# An antibody Fv against a DUF771 protein, swap by swap

An arginine in a loop of the target, a DUF771 domain-containing protein from Lactobacillus, was the landmark of this site: the starting antibody met it with both backbone hydrogen bonds and a salt bridge. The site also included an acidic helical stretch, the polar loop after it and the C-terminal tail. Every structure here was predicted, and every binding outcome was inferred from those models, with nothing measured.

Target sequence: MQEDMSDTLINLPSLTNLIKSIVKESVSADKQDLTGKTWNIDEFRKYCCRGKGDNWVRTFIFDEFPEVDYKNDGFVVNPRKTPAGKTTIIFAKEACEWMQKHQHEIDWNAKITS

Starting Fv: VH: QVQLQESGPGLVKPSETLSLTCTVSGFSVGSGENHWVRQAPGKGLEWLGVIEPKGIITYNTPFTSRLTISVDTSKNQFSLKLSSVTAADTAVYYCARREKAGLNHWGQGTLVTVSS VL: EIVLTQSPDFQSVTPKEKVTITCRASQSVDARLHWYQQKPDQSPKLLIKHVSVLLSGIPSRFSGSGSGTDFTLTINSLEAEDAATYYCQQTNTDPWTFGQGTKLEIK

Predicted complex (target, then binder):
Amino acid sequence: MQEDMSDTLINLPSLTNLIKSIVKESVSADKQDLTGKTWNIDEFRKYCCRGKGDNWVRTFIFDEFPEVDYKNDGFVVNPRKTPAGKTTIIFAKEACEWMQKHQHEIDWNAKITS
Amino acid sequence: QVQLQESGPGLVKPSETLSLTCTVSGFSVGSGENHWVRQAPGKGLEWLGVIEPKGIITYNTPFTSRLTISVDTSKNQFSLKLSSVTAADTAVYYCARREKAGLNHWGQGTLVTVSS
Amino acid sequence: EIVLTQSPDFQSVTPKEKVTITCRASQSVDARLHWYQQKPDQSPKLLIKHVSVLLSGIPSRFSGSGSGTDFTLTINSLEAEDAATYYCQQTNTDPWTFGQGTKLEIK
């Protein structure tokens, strides 16, 4: 696979390899493989929401964007907190991908009144 | 633009089945939450139920034995059937959809009268 | 089932005055409390979502506040076109429920 790229670029195989190495190290340092990983609400709050509170995330992210609900083909199982204590499960890879695409649509200045 | 339009008979006899259809335009019926709400004359709003994209249906408790909500993706419609109706089921029936929090898309409503 | 009780049921109000409508839930609904306006012979219109967030196009004279079980809709300077019935709605717990409504009329 890599050998075919060298021929296409005509030339600077060592520079090409250096650039790829720098990009690979940068990507590896910034990302974890989240394939198949599930999060609870506290992990999602911490990793994706700058530690916004449990009720804040459930209100201004989960309830504001119905598409994230598992019932609507999303990645959040049991997005509402209930007295019965149903566990919230978040599909970590899909959550990160959705946040990357949609985080600018979230009103980060929204206030929970309680 | 999302638009919703209720259709069906305006008069239904007691003990028969009330049947209504909501036609959705500007949006796929299979990609969102489809709600039914009714309002008896001079009274308040009563939520009846919802059908969600995965086919999960939630009914308001008093209606669980009489109410059926369904979807037809080929016609971009969703429907309501309420069996064994009485005069207490006389109301304006609304279809509604949820885009964000709350019900922000409503049909114009259709009055259904239950009378002999 | 969560019961929402509005107060008052009916109010006749002078233009430009402040109007306050309350909604009390039988148990906590967190911030999943919304307000609708319904003018005669019209469908309901969503005004406020999540207690206090105004929908696009809603005049700034409308505001919402509260938390948990006690919520308030305020119209700061009533206009003639605000004559309508107002409903609160909770979406925290299935089944979803509405308050019984508050009818506002203009003196």

Numbering runs sequentially along each chain. Binder residues are marked VH or VL, and all others belong to the target. Each mutant was built on and compared with the reference, the best design up to that point.

## CDR-L3 and the Arg80 loop

The first mutant combined VL threonine 93 to aspartate with VL aspartate 94 to tyrosine, and computed binding stayed about level. VL Asp94 had formed a salt bridge with Arg80, which VL Thr93 only grazed. Neither replacement kept a steady contact, and VH contacts with Asn72 also fell away. New contacts from VL His50 to Phe60 and Glu64 may have offset the losses. The starting design remained the reference.

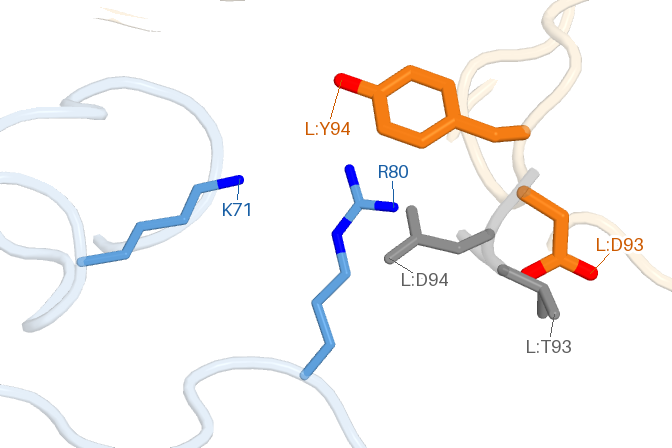
VL threonine 93 to aspartate and VL aspartate 94 to tyrosine are shown with Lys71 and Arg80, with old side chains gray, new ones orange and target residues blue. These views use one predicted model apiece and draw its polar contacts as dashes; a bond that most other predictions lack is treated as absent in the text.

With VH alanine 101 to isoleucine and VL threonine 91 to valine, predicted affinity decreased sharply. VH Ala101 had sat just within reach of Asp63 and Glu64, and the VL Thr91 backbone had hydrogen-bonded to Arg80. The mutant could not be placed reliably on the target and was dropped. A branched isoleucine may have crowded the acidic helix, but neither swap was tested alone.

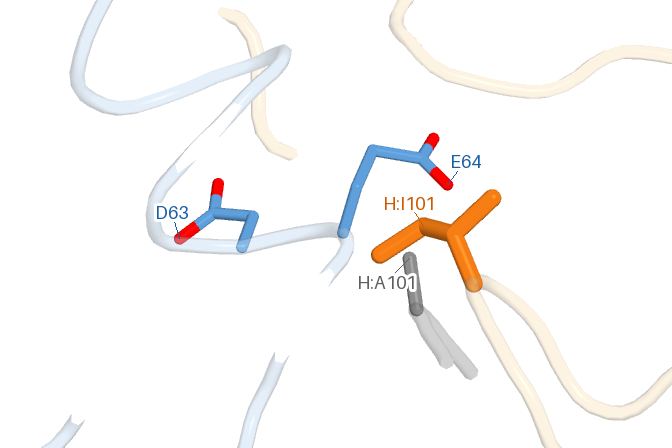
VH alanine 101 to isoleucine is shown with Asp63 and Glu64.

## The CDR1 loops and their neighbors

Pairing VH glutamate 33 to tyrosine with VL valine 53 to tryptophan was computed to be strongly unfavorable. VH Tyr33 hydrogen-bonded to Asn72, as the glutamate had, and also reached Pro66. VL Trp53 lay against Phe60, Glu64 and Asp107, where valine had only brushed Phe60. Meanwhile, VH Glu52 lost touch with Lys71, and VH Lys54 with Tyr70. The larger rings may have gained their contacts at the expense of CDR-H2, and neither was kept.

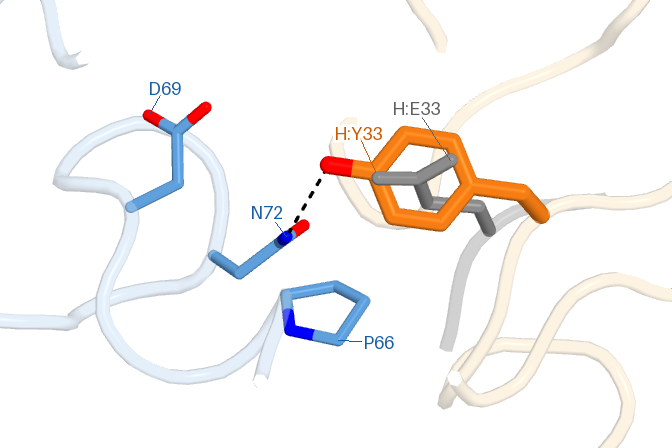
VH glutamate 33 to tyrosine appears with Pro66, Asp69 and Asn72.

Next came VL arginine 32 to alanine with VL asparagine 92 to glutamine, and the modelled interface improved. VL Arg32 had bonded to the Arg58 backbone and formed a salt bridge with Asp63, but it also rested against Arg80, another positive side chain. Alanine left only a faint contact there. VL Gln92 hydrogen-bonded to Arg80, previously held by the asparagine's backbone, and paired its own backbone with that of Lys81.

Elsewhere, VH Ala101 gained a backbone-to-backbone bond with Asp63, while VH Arg98 lost its salt bridge to Asp63 and VL Thr91 its bond to Arg80. Less charge repulsion and better backbone pairing plausibly outweighed the losses, though the credit cannot be divided. Both swaps entered the reference.

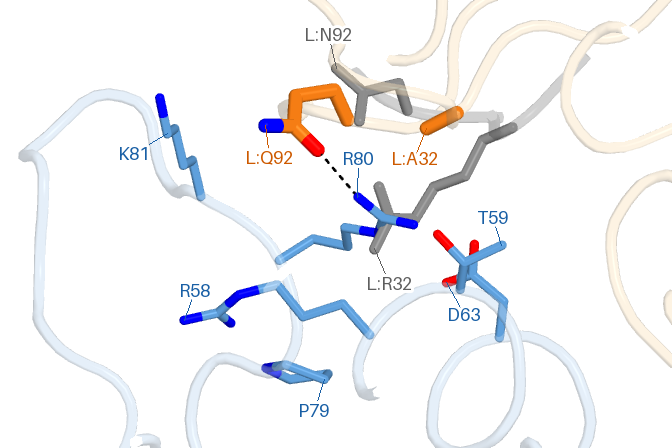
VL arginine 32 to alanine and VL asparagine 92 to glutamine are drawn with Arg58, Asp63, Arg80 and Lys81.

## Around the acidic helix

On changing VH lysine 100 to arginine, computed binding went down. The lysine in CDR-H3 had rested against Glu64. Arginine kept that contact, bonded to the Glu64 backbone and reached Phe65, and VL His50 gained a hydrogen bond to Glu64. However, the backbone of neighboring VH Ala101 lost its own bond to Glu64, which may have mattered more than the additions. Lysine stayed.

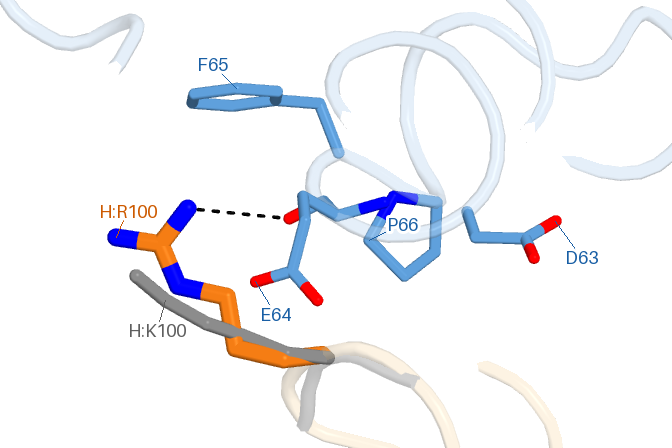
VH lysine 100 to arginine is shown with Asp63, Glu64, Phe65 and Pro66.

When VL lysine 49 to alanine was combined with VL serine 52 to lysine, the modelled interface deteriorated severely. In the reference, the framework residue VL Lys49 formed a salt bridge with Glu64, and VL Ser52 hydrogen-bonded to Thr113 in the tail. No trustworthy arrangement emerged for the mutant, so its contacts could not be read. Removing the positive partner of Glu64 is a reasonable suspect, but that swap was never isolated. Both were discarded.

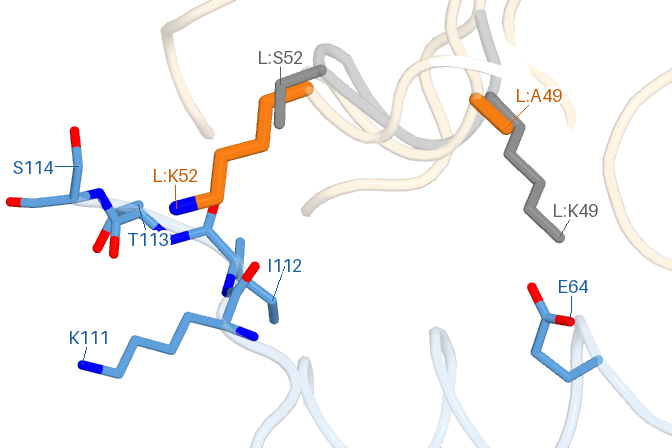
VL lysine 49 to alanine and VL serine 52 to lysine appear with Glu64 and Lys111 through Ser114.

A mutant carrying VH lysine 100 to glycine and VL threonine 93 to serine was computed to be unfavorable. VL Ser93 skimmed Lys81, Thr82 and Pro83 much as threonine had. Glycine, lacking a side chain, gave up most of the contact with Glu64. The VH Ala101 backbone bond to Glu64 vanished again as VL His50 gained a bond there. This echo of the arginine mutant suggests that lysine helped position the CDR-H3 backbone. The reference was unchanged.

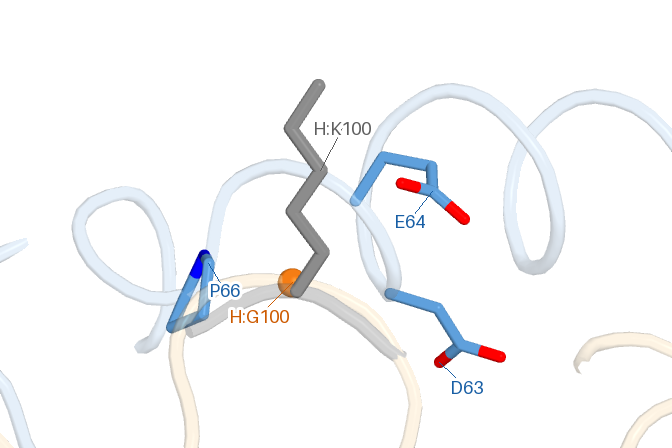
VH lysine 100 to glycine is drawn with Asp63, Glu64 and Pro66.

Swapping VH glutamate 99 to valine left predicted affinity essentially unchanged. Both side chains made only glancing contact with Pro66, which probably explains why exchanging a charge for a hydrophobic group mattered so little, even within CDR-H3. The swap was not carried forward.

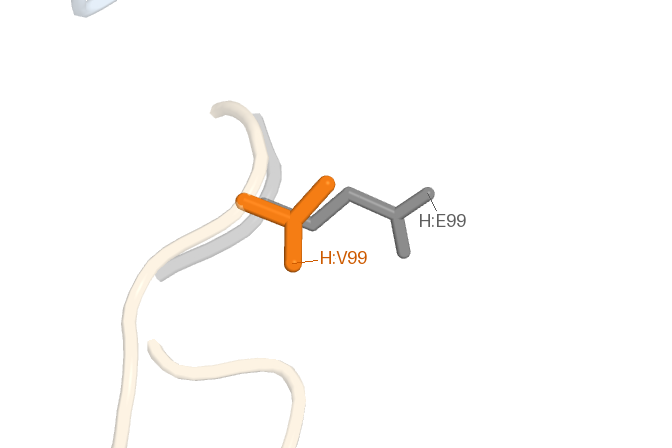
VH glutamate 99 to valine is shown with no target residue near enough to draw.

## The CDR2 loops, the polar loop and the tail

The swap of VH lysine 54 to arginine was computed to be roughly neutral. Lysine had leaned on Asp73; arginine added a salt bridge to it, lay against Tyr70 and bonded to the Tyr70 backbone. Polar groups must shed water to pair up, and that cost may have cancelled the gain. The reference kept its lysine.

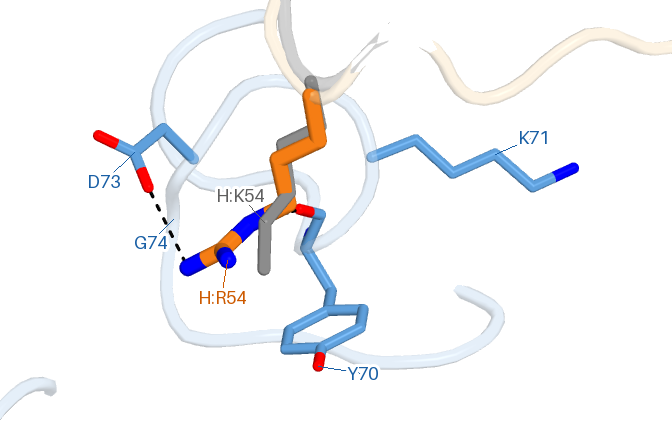
VH lysine 54 to arginine appears with Tyr70, Lys71, Asp73 and Gly74.

After VL serine 52 to arginine, computed binding held steady. Serine had hydrogen-bonded to Thr113, whereas arginine bonded to the backbones of Ile112 and Thr113 and stretched along Thr113 and Ser114. Chain ends are often mobile, so a broader hold on this one may have been worth little. Serine was retained. The tolerance for a long positive side chain here also pointed toward the loss of VL Lys49 as the trouble in the earlier pair.

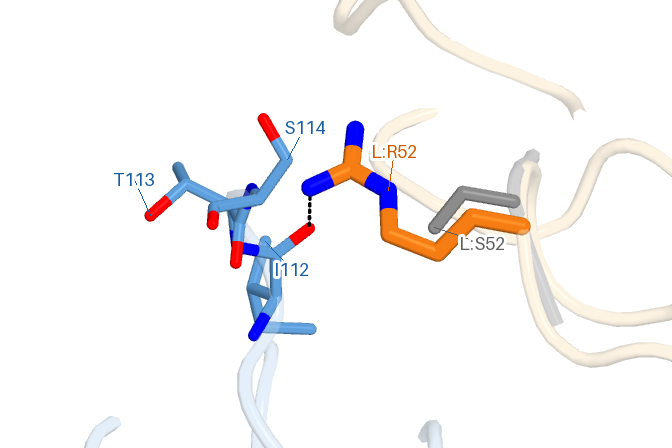
VL serine 52 to arginine is shown with Ile112, Thr113 and Ser114.

With VH proline 53 to valine, predicted affinity increased. Proline had simply rested against Asn72. Valine preserved that contact while its backbone hydrogen-bonded to Asn72 and to the backbone of Lys71. VH Lys54 also paired backbones with Lys71, and VL Thr93 settled against Thr82. Proline has no amide hydrogen and restricts the main chain, so replacing it probably let CDR-H2 align with the target loop. This mutant became the reference.

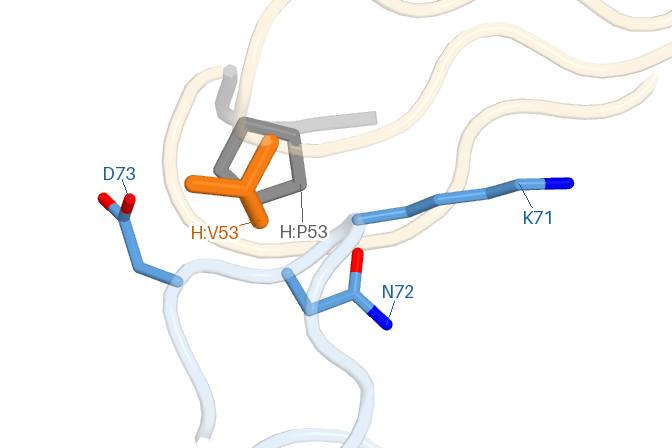
VH proline 53 to valine is drawn with Lys71, Asn72 and Asp73.

On that background, VH lysine 54 to arginine was joined by VH lysine 100 to glycine, and computed binding went down. VH Arg54 maintained contact with Tyr70, Lys71 and Asp73 and added a salt bridge to Asp73. VH Gly100 scarcely reached the helix, the VH Ala101 backbone bond to Glu64 disappeared once more, and VL Thr93 left Thr82. Since the arginine had been neutral earlier, glycine was the likelier cause. Neither swap was adopted.

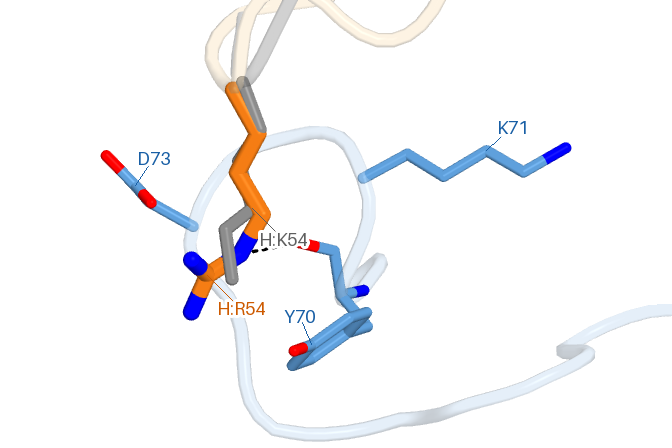
VH lysine 54 to arginine is shown with Tyr70, Lys71 and Asp73.

## The loops around Asn72 and Thr82

Tested alone, VH glutamate 33 to tyrosine made the modelled interface deteriorate. Glutamate had hydrogen-bonded to Asn72 despite lying near the negative Asp69. Tyrosine removed that like-charge pairing and touched Pro66 and Asn72, but here made no hydrogen bond. The earlier mutant containing this tyrosine kept the bond and still fared poorly, so the ring itself may have been a poor fit. Glutamate stayed.

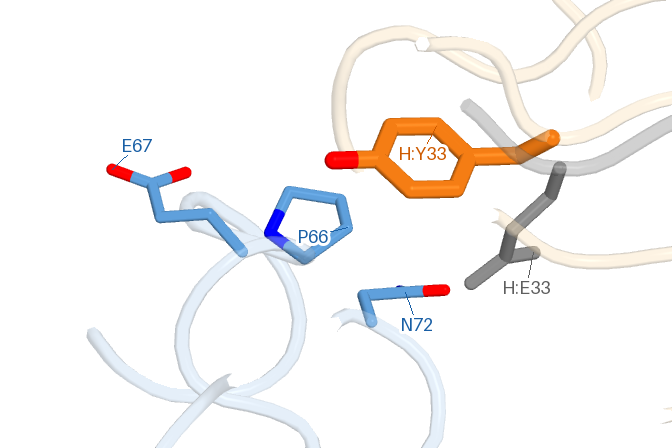
VH glutamate 33 to tyrosine appears with Pro66, Glu67 and Asn72.

For VL threonine 93 to aspartate on its own, predicted affinity decreased. Threonine had nestled against Thr82 and Pro83, while aspartate kept only Thr82. VL Gln92 still bonded to the Lys81 backbone, but no longer through its own backbone. The same swap had been part of a neutral pair at the outset, perhaps because threonine then had little contact to lose. It was set aside.

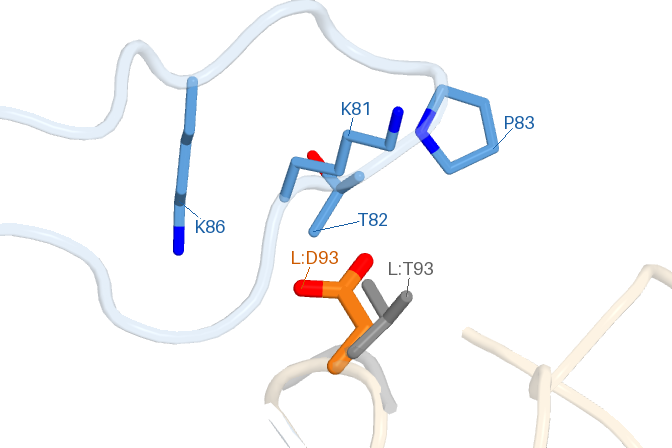
VL threonine 93 to aspartate is drawn with Lys81, Thr82, Pro83 and Lys86.

Changing VH glutamate 52 to tyrosine made computed binding go up. Glutamate had touched Lys71 and Asn72 and formed a salt bridge with Lys71, but sat close to Asp69. Tyrosine kept only the contact with Lys71. An aromatic ring can lie comfortably along a lysine's aliphatic stem, and shedding the repulsion from Asp69 may have repaid the lost salt bridge. The swap was kept.

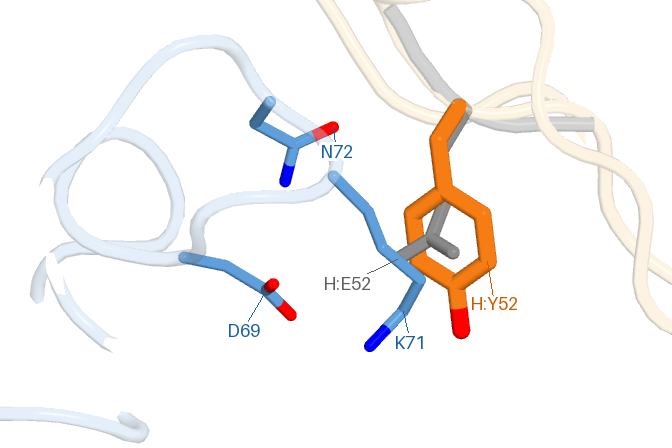
VH glutamate 52 to tyrosine is shown with Asp69, Lys71 and Asn72.

## The whole interface and what it asks of a binder

The best design overall carried VH Tyr52, VH Val53, VL Ala32 and VL Gln92. Its interface was confidently modelled, and its predicted binding was far better than that of the start.

Final Fv: VH: QVQLQESGPGLVKPSETLSLTCTVSGFSVGSGENHWVRQAPGKGLEWLGVIYVKGIITYNTPFTSRLTISVDTSKNQFSLKLSSVTAADTAVYYCARREKAGLNHWGQGTLVTVSS VL: EIVLTQSPDFQSVTPKEKVTITCRASQSVDAALHWYQQKPDQSPKLLIKHVSVLLSGIPSRFSGSGSGTDFTLTINSLEAEDAATYYCQQTQTDPWTFGQGTKLEIK

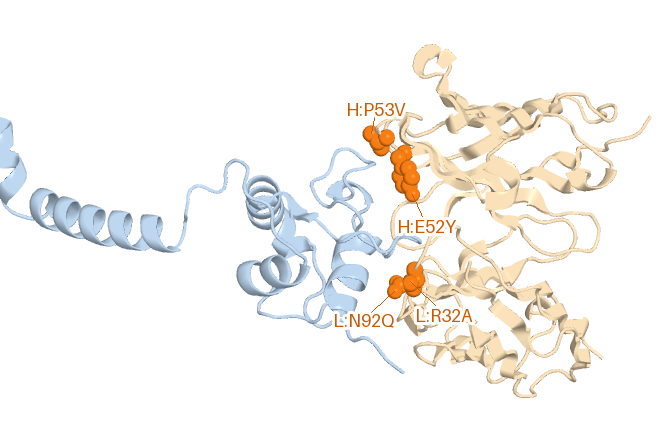
The final complex is shown with the target pale blue, the binder pale orange and the side chains that differ from the start as orange spheres.

Along the Asp69 to Asp73 loop, the predictions favor backbone pairing with CDR-H2, supported by valine in place of proline at VH 53. They prefer an uncharged aromatic at VH 52 against Lys71, accept lysine or arginine at VH 54, and favor glutamate over tyrosine at VH 33 beside Asn72.

At the acidic helix, they favor lysine at VH 100 over arginine or glycine, with the VH Ala101 backbone bonded to Asp63 and Glu64. Keeping VH 101 small and VL 49 positive looks prudent, although that evidence came from paired swaps. VH Arg98 and VL His50 also held this helix but were never varied.

Around Arg80, they favor a small residue at VL 32 together with glutamine at VL 92, and threonine over aspartate at VL 93. Across the site, they argue against sacrificing backbone hydrogen bonds for extra side-chain contacts: each newly introduced arginine touched more of the target, yet none raised predicted affinity.